# Side-chain replacements in an antibody Fv directed at P56860

The target is the protein with UniProt accession P56860: MMTAEVRTPEQGGGPLTTEPRAPRSAPGHADASAPAFGPETDPRDIIRWALAAHPDLLMPSAFNLNGVVLLDLAAQAGYRGEVVFVDTGYHFPETLATRDRLESRYPELTFVTLNAGASPDDGQTPPDLYASDPDACCAARKVDPLQRYLKEQGPSALLNARSRDQASTRADIPFVEEGGARRRVNPLAHWTREQLEAYAAEHDLPVNPLYFDGFLSIGCWPCTRAVKPGEDARAGRWAGKGKTECGLWQGENKL

The starting binder is an antibody Fv with these heavy-chain and light-chain variable domains: VH: QVQLVQSGAEVKKPGASVKVSCKASGYTFTYYYMNWVRQAPGQGLEWMGRINPKGGSTYYDEKFQGRVTMTRDTSISTAYMELSRLRSDDTAVYYCARDRWYYGMDVWGQGTTVTVSS VL: DIQMTQSPSFLSASVGDRVTITCRASQGISNYLAWYQQKPEKAPKRLIYAASSLQSGVPSRFSGSGSGTEFTLTISSLQPEDFATYYCQQYYSYPYTFGQGTKLEIK

Residues are numbered sequentially along each chain, not by an antibody convention. None of these binders has been made or assayed; all structures and binding effects are computed.

The site is largely helical and spans two stretches of the target, P93 to S104 and E197 to D213. It is rich in acidic side chains, interspersed with alanines, prolines and the ring of F212.

In the starting design, heavy-chain Y33, R50, N52 and S57 make polar contacts with target D204. Heavy-chain R100 pairs with target D213, while heavy-chain W101, Y102 and Y103 lie along the helix bearing target E94 and A97. Light-chain tyrosines hydrogen-bond to target D100 and R101. Each variant is compared with the running best, initially this design.

## Heavy-chain K54Y / light-chain S30R

In the K54Y/S30R variant, the predicted bond with the target is probably weaker than in the running best, and neither replacement is kept. Heavy-chain Y54, in CDR-H2, retains the lysine's contact with target A201 and adds A198. Light-chain R30, in CDR-L1, forms salt bridges with target D100 and E103, where serine only grazes D100.

The pose shifts, however. Heavy-chain Y33 leaves target D204 for the target's N-terminus, and light-chain Y94 loses its hydrogen bond to target R101. These changes may offset the local gains, but this variant cannot separate the two replacements.

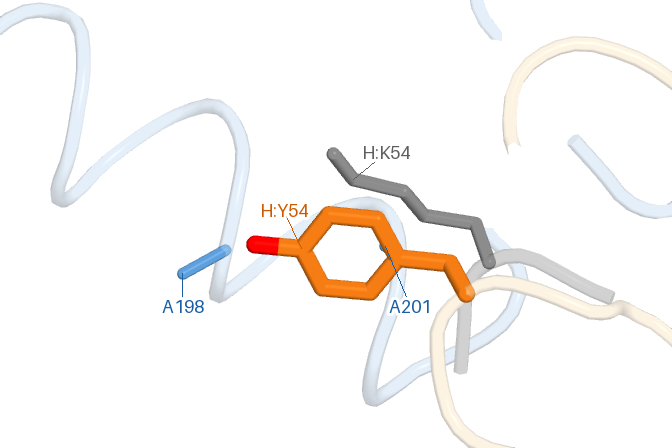
Heavy-chain K54Y beside target A198 and A201, with the old side chain in gray, the new one in orange and target residues in blue. In every panel, a dashed line is a polar contact in that particular model; the text counts only contacts that most of the models share.

## Heavy-chain K54W

Carrying K54W, the binder is predicted to bind the target far less readily. The lysine rests against target A201, whereas the tryptophan variant cannot be placed reliably, so no contacts are available to explain the loss. The starting design remains the running best.

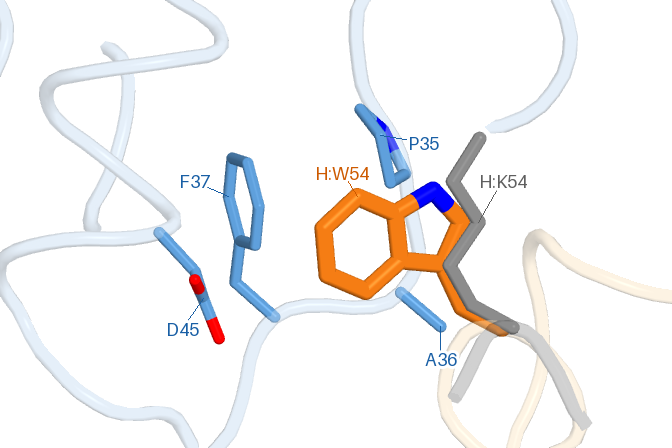
Heavy-chain K54W with target P35, A36, F37 and D45, the previous binder superimposed on the variant's pose.

## Light-chain S30R

Introduced alone into the running best, S30R produces a predicted gain in binding and is carried forward. Where serine scarcely reaches target D100, the longer arginine lies against it and forms salt bridges with both D100 and E103. Pairing with this acidic patch apparently outweighs the nearby positive charge of target R99.

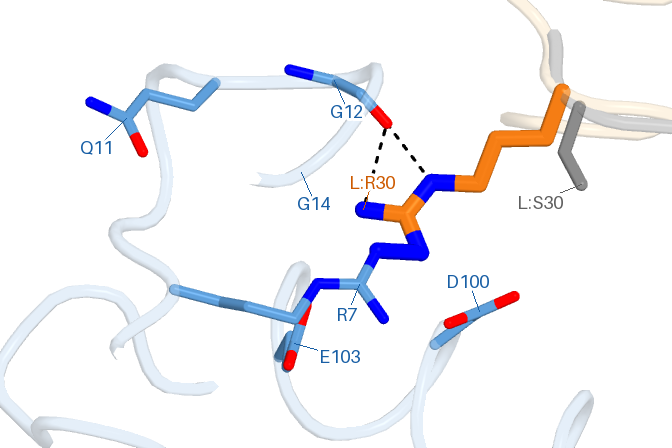
Light-chain S30R with target D100, E103, R7, Q11, G12 and G14.

## Light-chain G28D

Applied to this binder, G28D is predicted to be about neutral for binding and is not kept. Neither glycine nor aspartate at this CDR-L1 position contacts the target consistently. Elsewhere, light-chain Y96 and the backbone of light-chain Y91 gain hydrogen bonds to target R101, while light-chain R30 loses its packing against target D100 and its proximity to R99. These indirect changes bring no clear advantage.

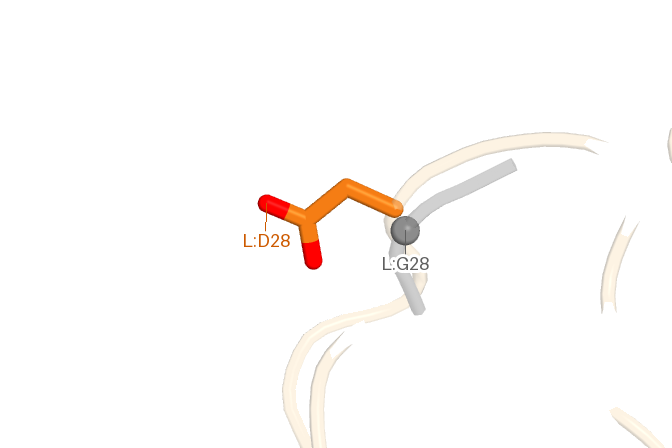
Light-chain G28D, with no target residue near enough to draw.

## Light-chain G28D/Y92N

G28D/Y92N renders the modelled binder neither clearly more nor less potent, and the running best stands. Light-chain D28 again finds no lasting partner. At light-chain position 92, in CDR-L3, tyrosine brushes target S104, and asparagine only brushes S104 and R101. The hydrogen bonds to target R101 seen with G28D alone recur. The tyrosine ring thus seems to contribute little.

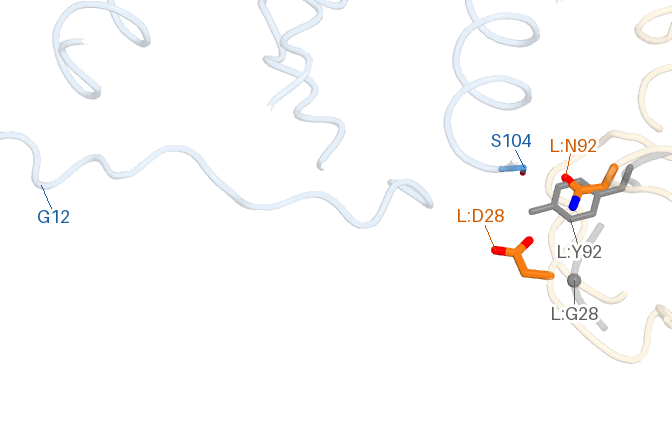
Light-chain Y92N and G28D with target G12 and S104.

## Light-chain Y92Q

The Y92Q variant's affinity is estimated to be slightly higher than that of the running best, and Y92Q joins S30R. Glutamine turns the tyrosine's marginal contact with target S104 into a hydrogen bond. It is one methylene longer than asparagine, which may be what brings its amide within reach of the hydroxyl. Light-chain R30 also no longer sits close to target R99.

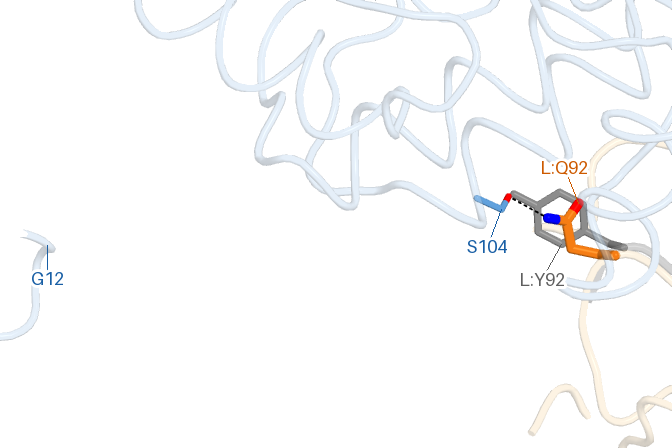
Light-chain Y92Q with target S104 and G12.

## Heavy-chain K54Y / light-chain Q92N

In the K54Y/Q92N variant, the computed bond with the target is weaker than in the running best, so the pair is set aside. Heavy-chain Y54 packs only against target A201, as lysine does. Light-chain N92 gives up the hydrogen bond to target S104 and merely skims R101. New hydrogen bonds from light-chain Y91 and Y96 to target R101 apparently fail to compensate, and either replacement could contribute to the loss.

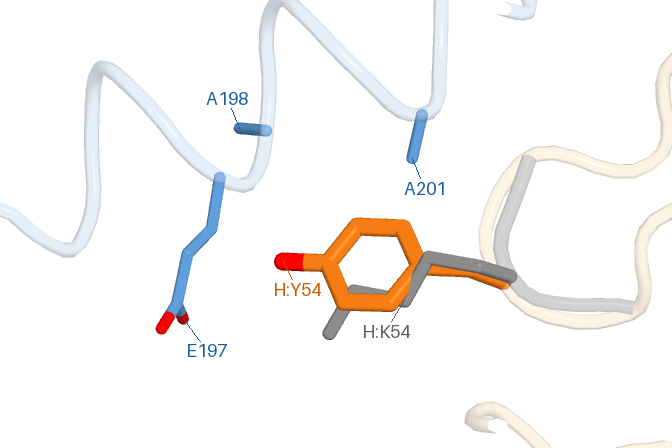
Heavy-chain K54Y with target E197, A198 and A201.

## Heavy-chain R100V / light-chain Y32G/Y94D

With R100V/Y32G/Y94D, the binder is expected to bind far less readily, and all three are discarded. No dependable pose emerges, so only the old contacts offer clues. Heavy-chain R100, in CDR-H3, pairs with target D213, hydrogen-bonds to the P209 backbone and lies against P209 and F212. Light-chain Y32 covers target A97 and hydrogen-bonds to D100, while light-chain Y94 only grazes target R101. Valine cannot supply the arginine's polar bonds, nor glycine the tyrosine's surface, though the separate costs are unknown.

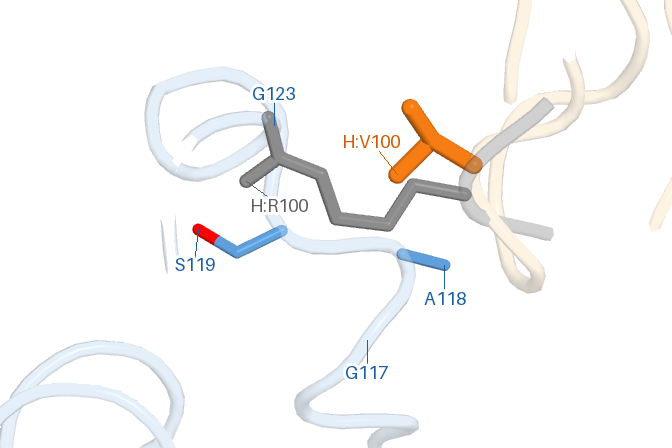
Heavy-chain R100V with target G117, A118, S119 and G123, the previous binder overlaid on the variant's pose.

## Heavy-chain K54S / light-chain R30S/Q92N

Introduced into the running best, K54S/R30S/Q92N produces a large predicted loss in binding and is not kept. The Fv adopts a different pose. Heavy-chain S54 leaves target A201 for faint contact with R99 and T113. Light-chain S30 meets target G13 instead of D100 and E103, and light-chain N92 trades target S104 for a backbone hydrogen bond with R80. Shortening all three side chains plausibly removes too much support for the original pose.

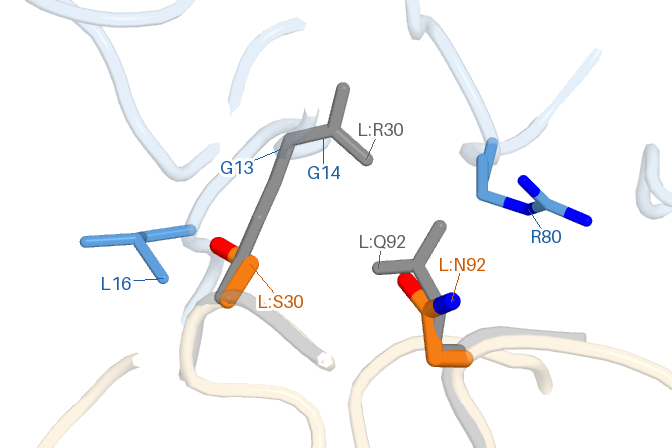
Light-chain R30S and Q92N with target G13, G14, L16 and R80, the previous binder superimposed on the variant's pose.

## Light-chain G28D with Q92 in place

Applied to the binder that now carries light-chain Q92, G28D is predicted to be detrimental and is left out. The position still has no stable target contact. Heavy-chain R100 loses its hydrogen bond to the target P209 backbone, and heavy-chain Y102 its contact with target P93, while heavy-chain R50 and S57 pick up target E5 and T8, respectively. The contacts do not reveal how the aspartate causes these changes.

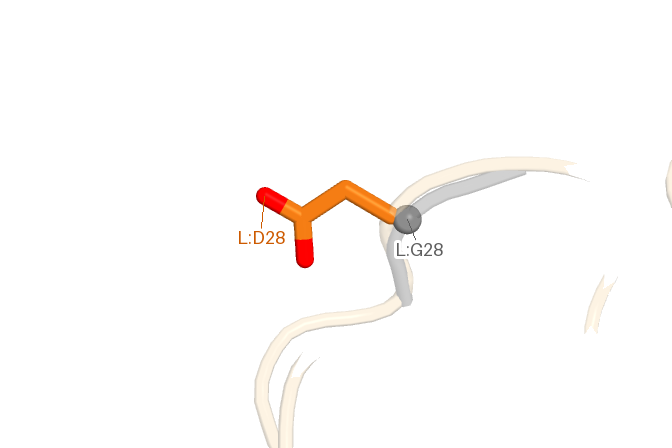
Light-chain G28D, with no target residue within drawing range.

## Heavy-chain K54W with light-chain R30 and Q92 in place

K54W now renders the modelled binder more potent and is carried forward. Where lysine contacts only target A201, the indole spreads over E197, A200, A201, V207 and F212. A broad ring suits this mostly nonpolar patch, apparently enough to outweigh the lost hydrogen bond between heavy-chain Y33 and target D204.

The same replacement is predicted to be strongly harmful in the starting design, which differs only at light-chain positions 30 and 92. One inference is that the added light-chain contacts steady a pose in which tryptophan can use the patch.

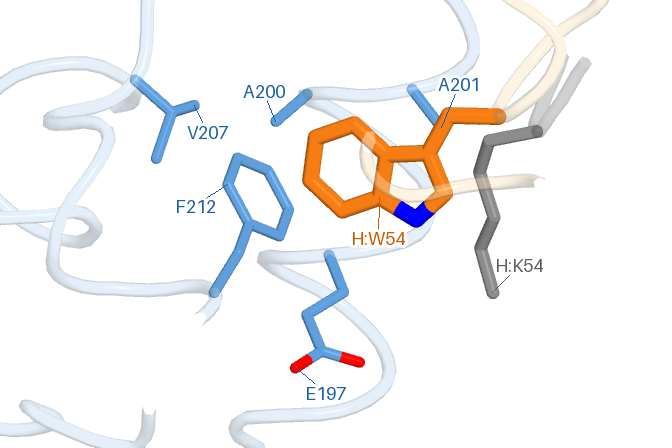
Heavy-chain K54W with target E197, A200, A201, V207 and F212.

## Light-chain G28D/Q92N

The G28D/Q92N variant's affinity is estimated to be close to that of the running best, which is retained. Neither new side chain holds a persistent target contact, and the glutamine's hydrogen bond to target S104 disappears. That bond seems dispensable in this setting, consistent with its slight original benefit.

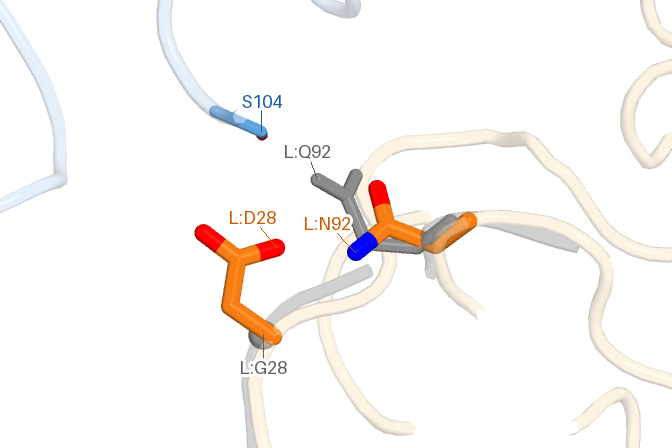
Light-chain Q92N and G28D with target S104.

## Heavy-chain N52H/W101Y / light-chain Y32L

In the N52H/W101Y/Y32L variant, the predicted bond with the target is far weaker than in the running best, and nothing is carried forward. Its placement is too uncertain to assign new contacts. Beforehand, heavy-chain N52 hydrogen-bonds to target D204, heavy-chain W101 lies on target A97 and R101, and light-chain Y32 hydrogen-bonds to target D100. Histidine alters the donor geometry, tyrosine offers a smaller ring, and leucine lacks a hydroxyl; any of these might matter.

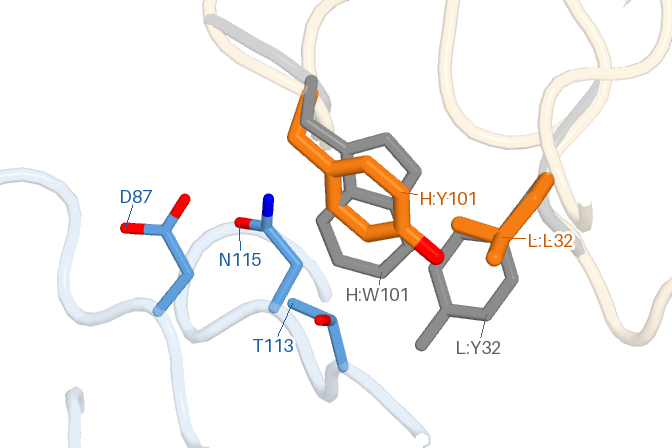
Heavy-chain W101Y and light-chain Y32L with target D87, T113 and N115, the previous binder overlaid on the variant's pose.

## Heavy-chain N52Y

Bearing N52Y, the binder is predicted to bind less readily, so asparagine stays. Tyrosine exchanges the hydrogen bond to target D204 for packing against F212. Heavy-chain R100 loses its own contact with target F212, heavy-chain W101 moves from target A97 to T98 and P206, and heavy-chain Y102 leaves target E94. Although heavy-chain S57 gains a hydrogen bond to target D204, the larger ring seems to unsettle CDR-H3.

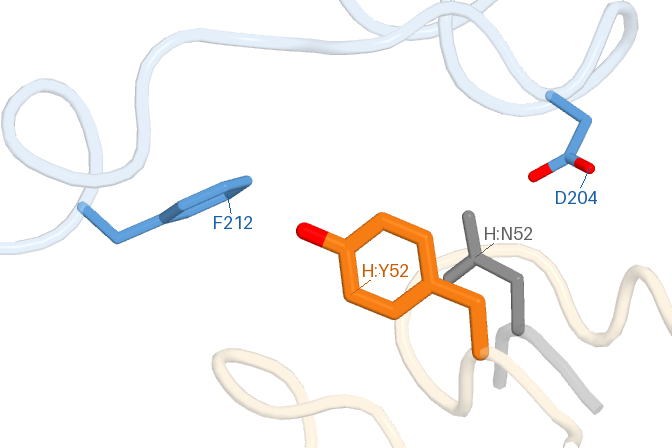
Heavy-chain N52Y with target D204 and F212.

## Heavy-chain K54W / light-chain S30R/Y92Q

The overall best design carries these three replacements: VH: QVQLVQSGAEVKKPGASVKVSCKASGYTFTYYYMNWVRQAPGQGLEWMGRINPWGGSTYYDEKFQGRVTMTRDTSISTAYMELSRLRSDDTAVYYCARDRWYYGMDVWGQGTTVTVSS VL: DIQMTQSPSFLSASVGDRVTITCRASQGIRNYLAWYQQKPEKAPKRLIYAASSLQSGVPSRFSGSGSGTEFTLTISSLQPEDFATYYCQQYQSYPYTFGQGTKLEIK

It is predicted to bind far better than the starting design, and its interface is modelled with confidence.

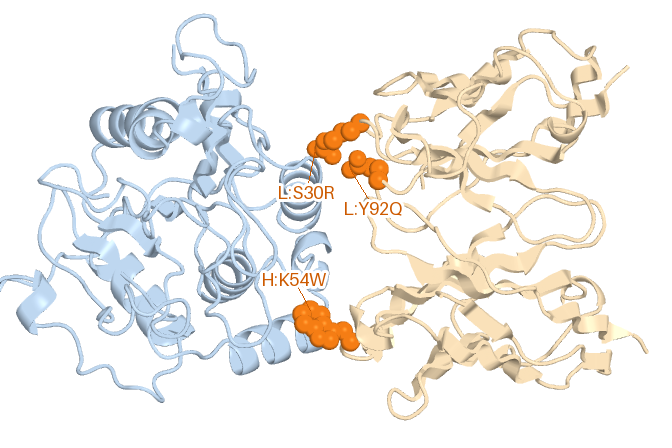
The whole final complex, with the target in pale blue, the binder in pale orange and the side chains that differ from the start as orange spheres.

## What this target asks of a binder

The predictions favor arginines opposite the target's acids: light-chain R30 at target D100 and E103, heavy-chain R50 at target D204, and heavy-chain R100 at target D213. Aromatic heavy-chain W101, Y102 and Y103 and light-chain Y32 cover the helix around target A97. Of these residues, only light-chain R30 has its contribution isolated.

They also favor a compact hydrogen-bonding asparagine at heavy-chain 52 and, slightly, a glutamine at light-chain 92 that reaches target S104. With light-chain R30 and Q92 present, heavy-chain 54 is best served by tryptophan across the patch around target A201.

The predictions discourage tyrosine at heavy-chain 52, and neither variant with tyrosine at heavy-chain 54 helps. Aspartate at light-chain 28 is neutral at best. Replacing several established contact residues together brings a large predicted loss each time it is tried.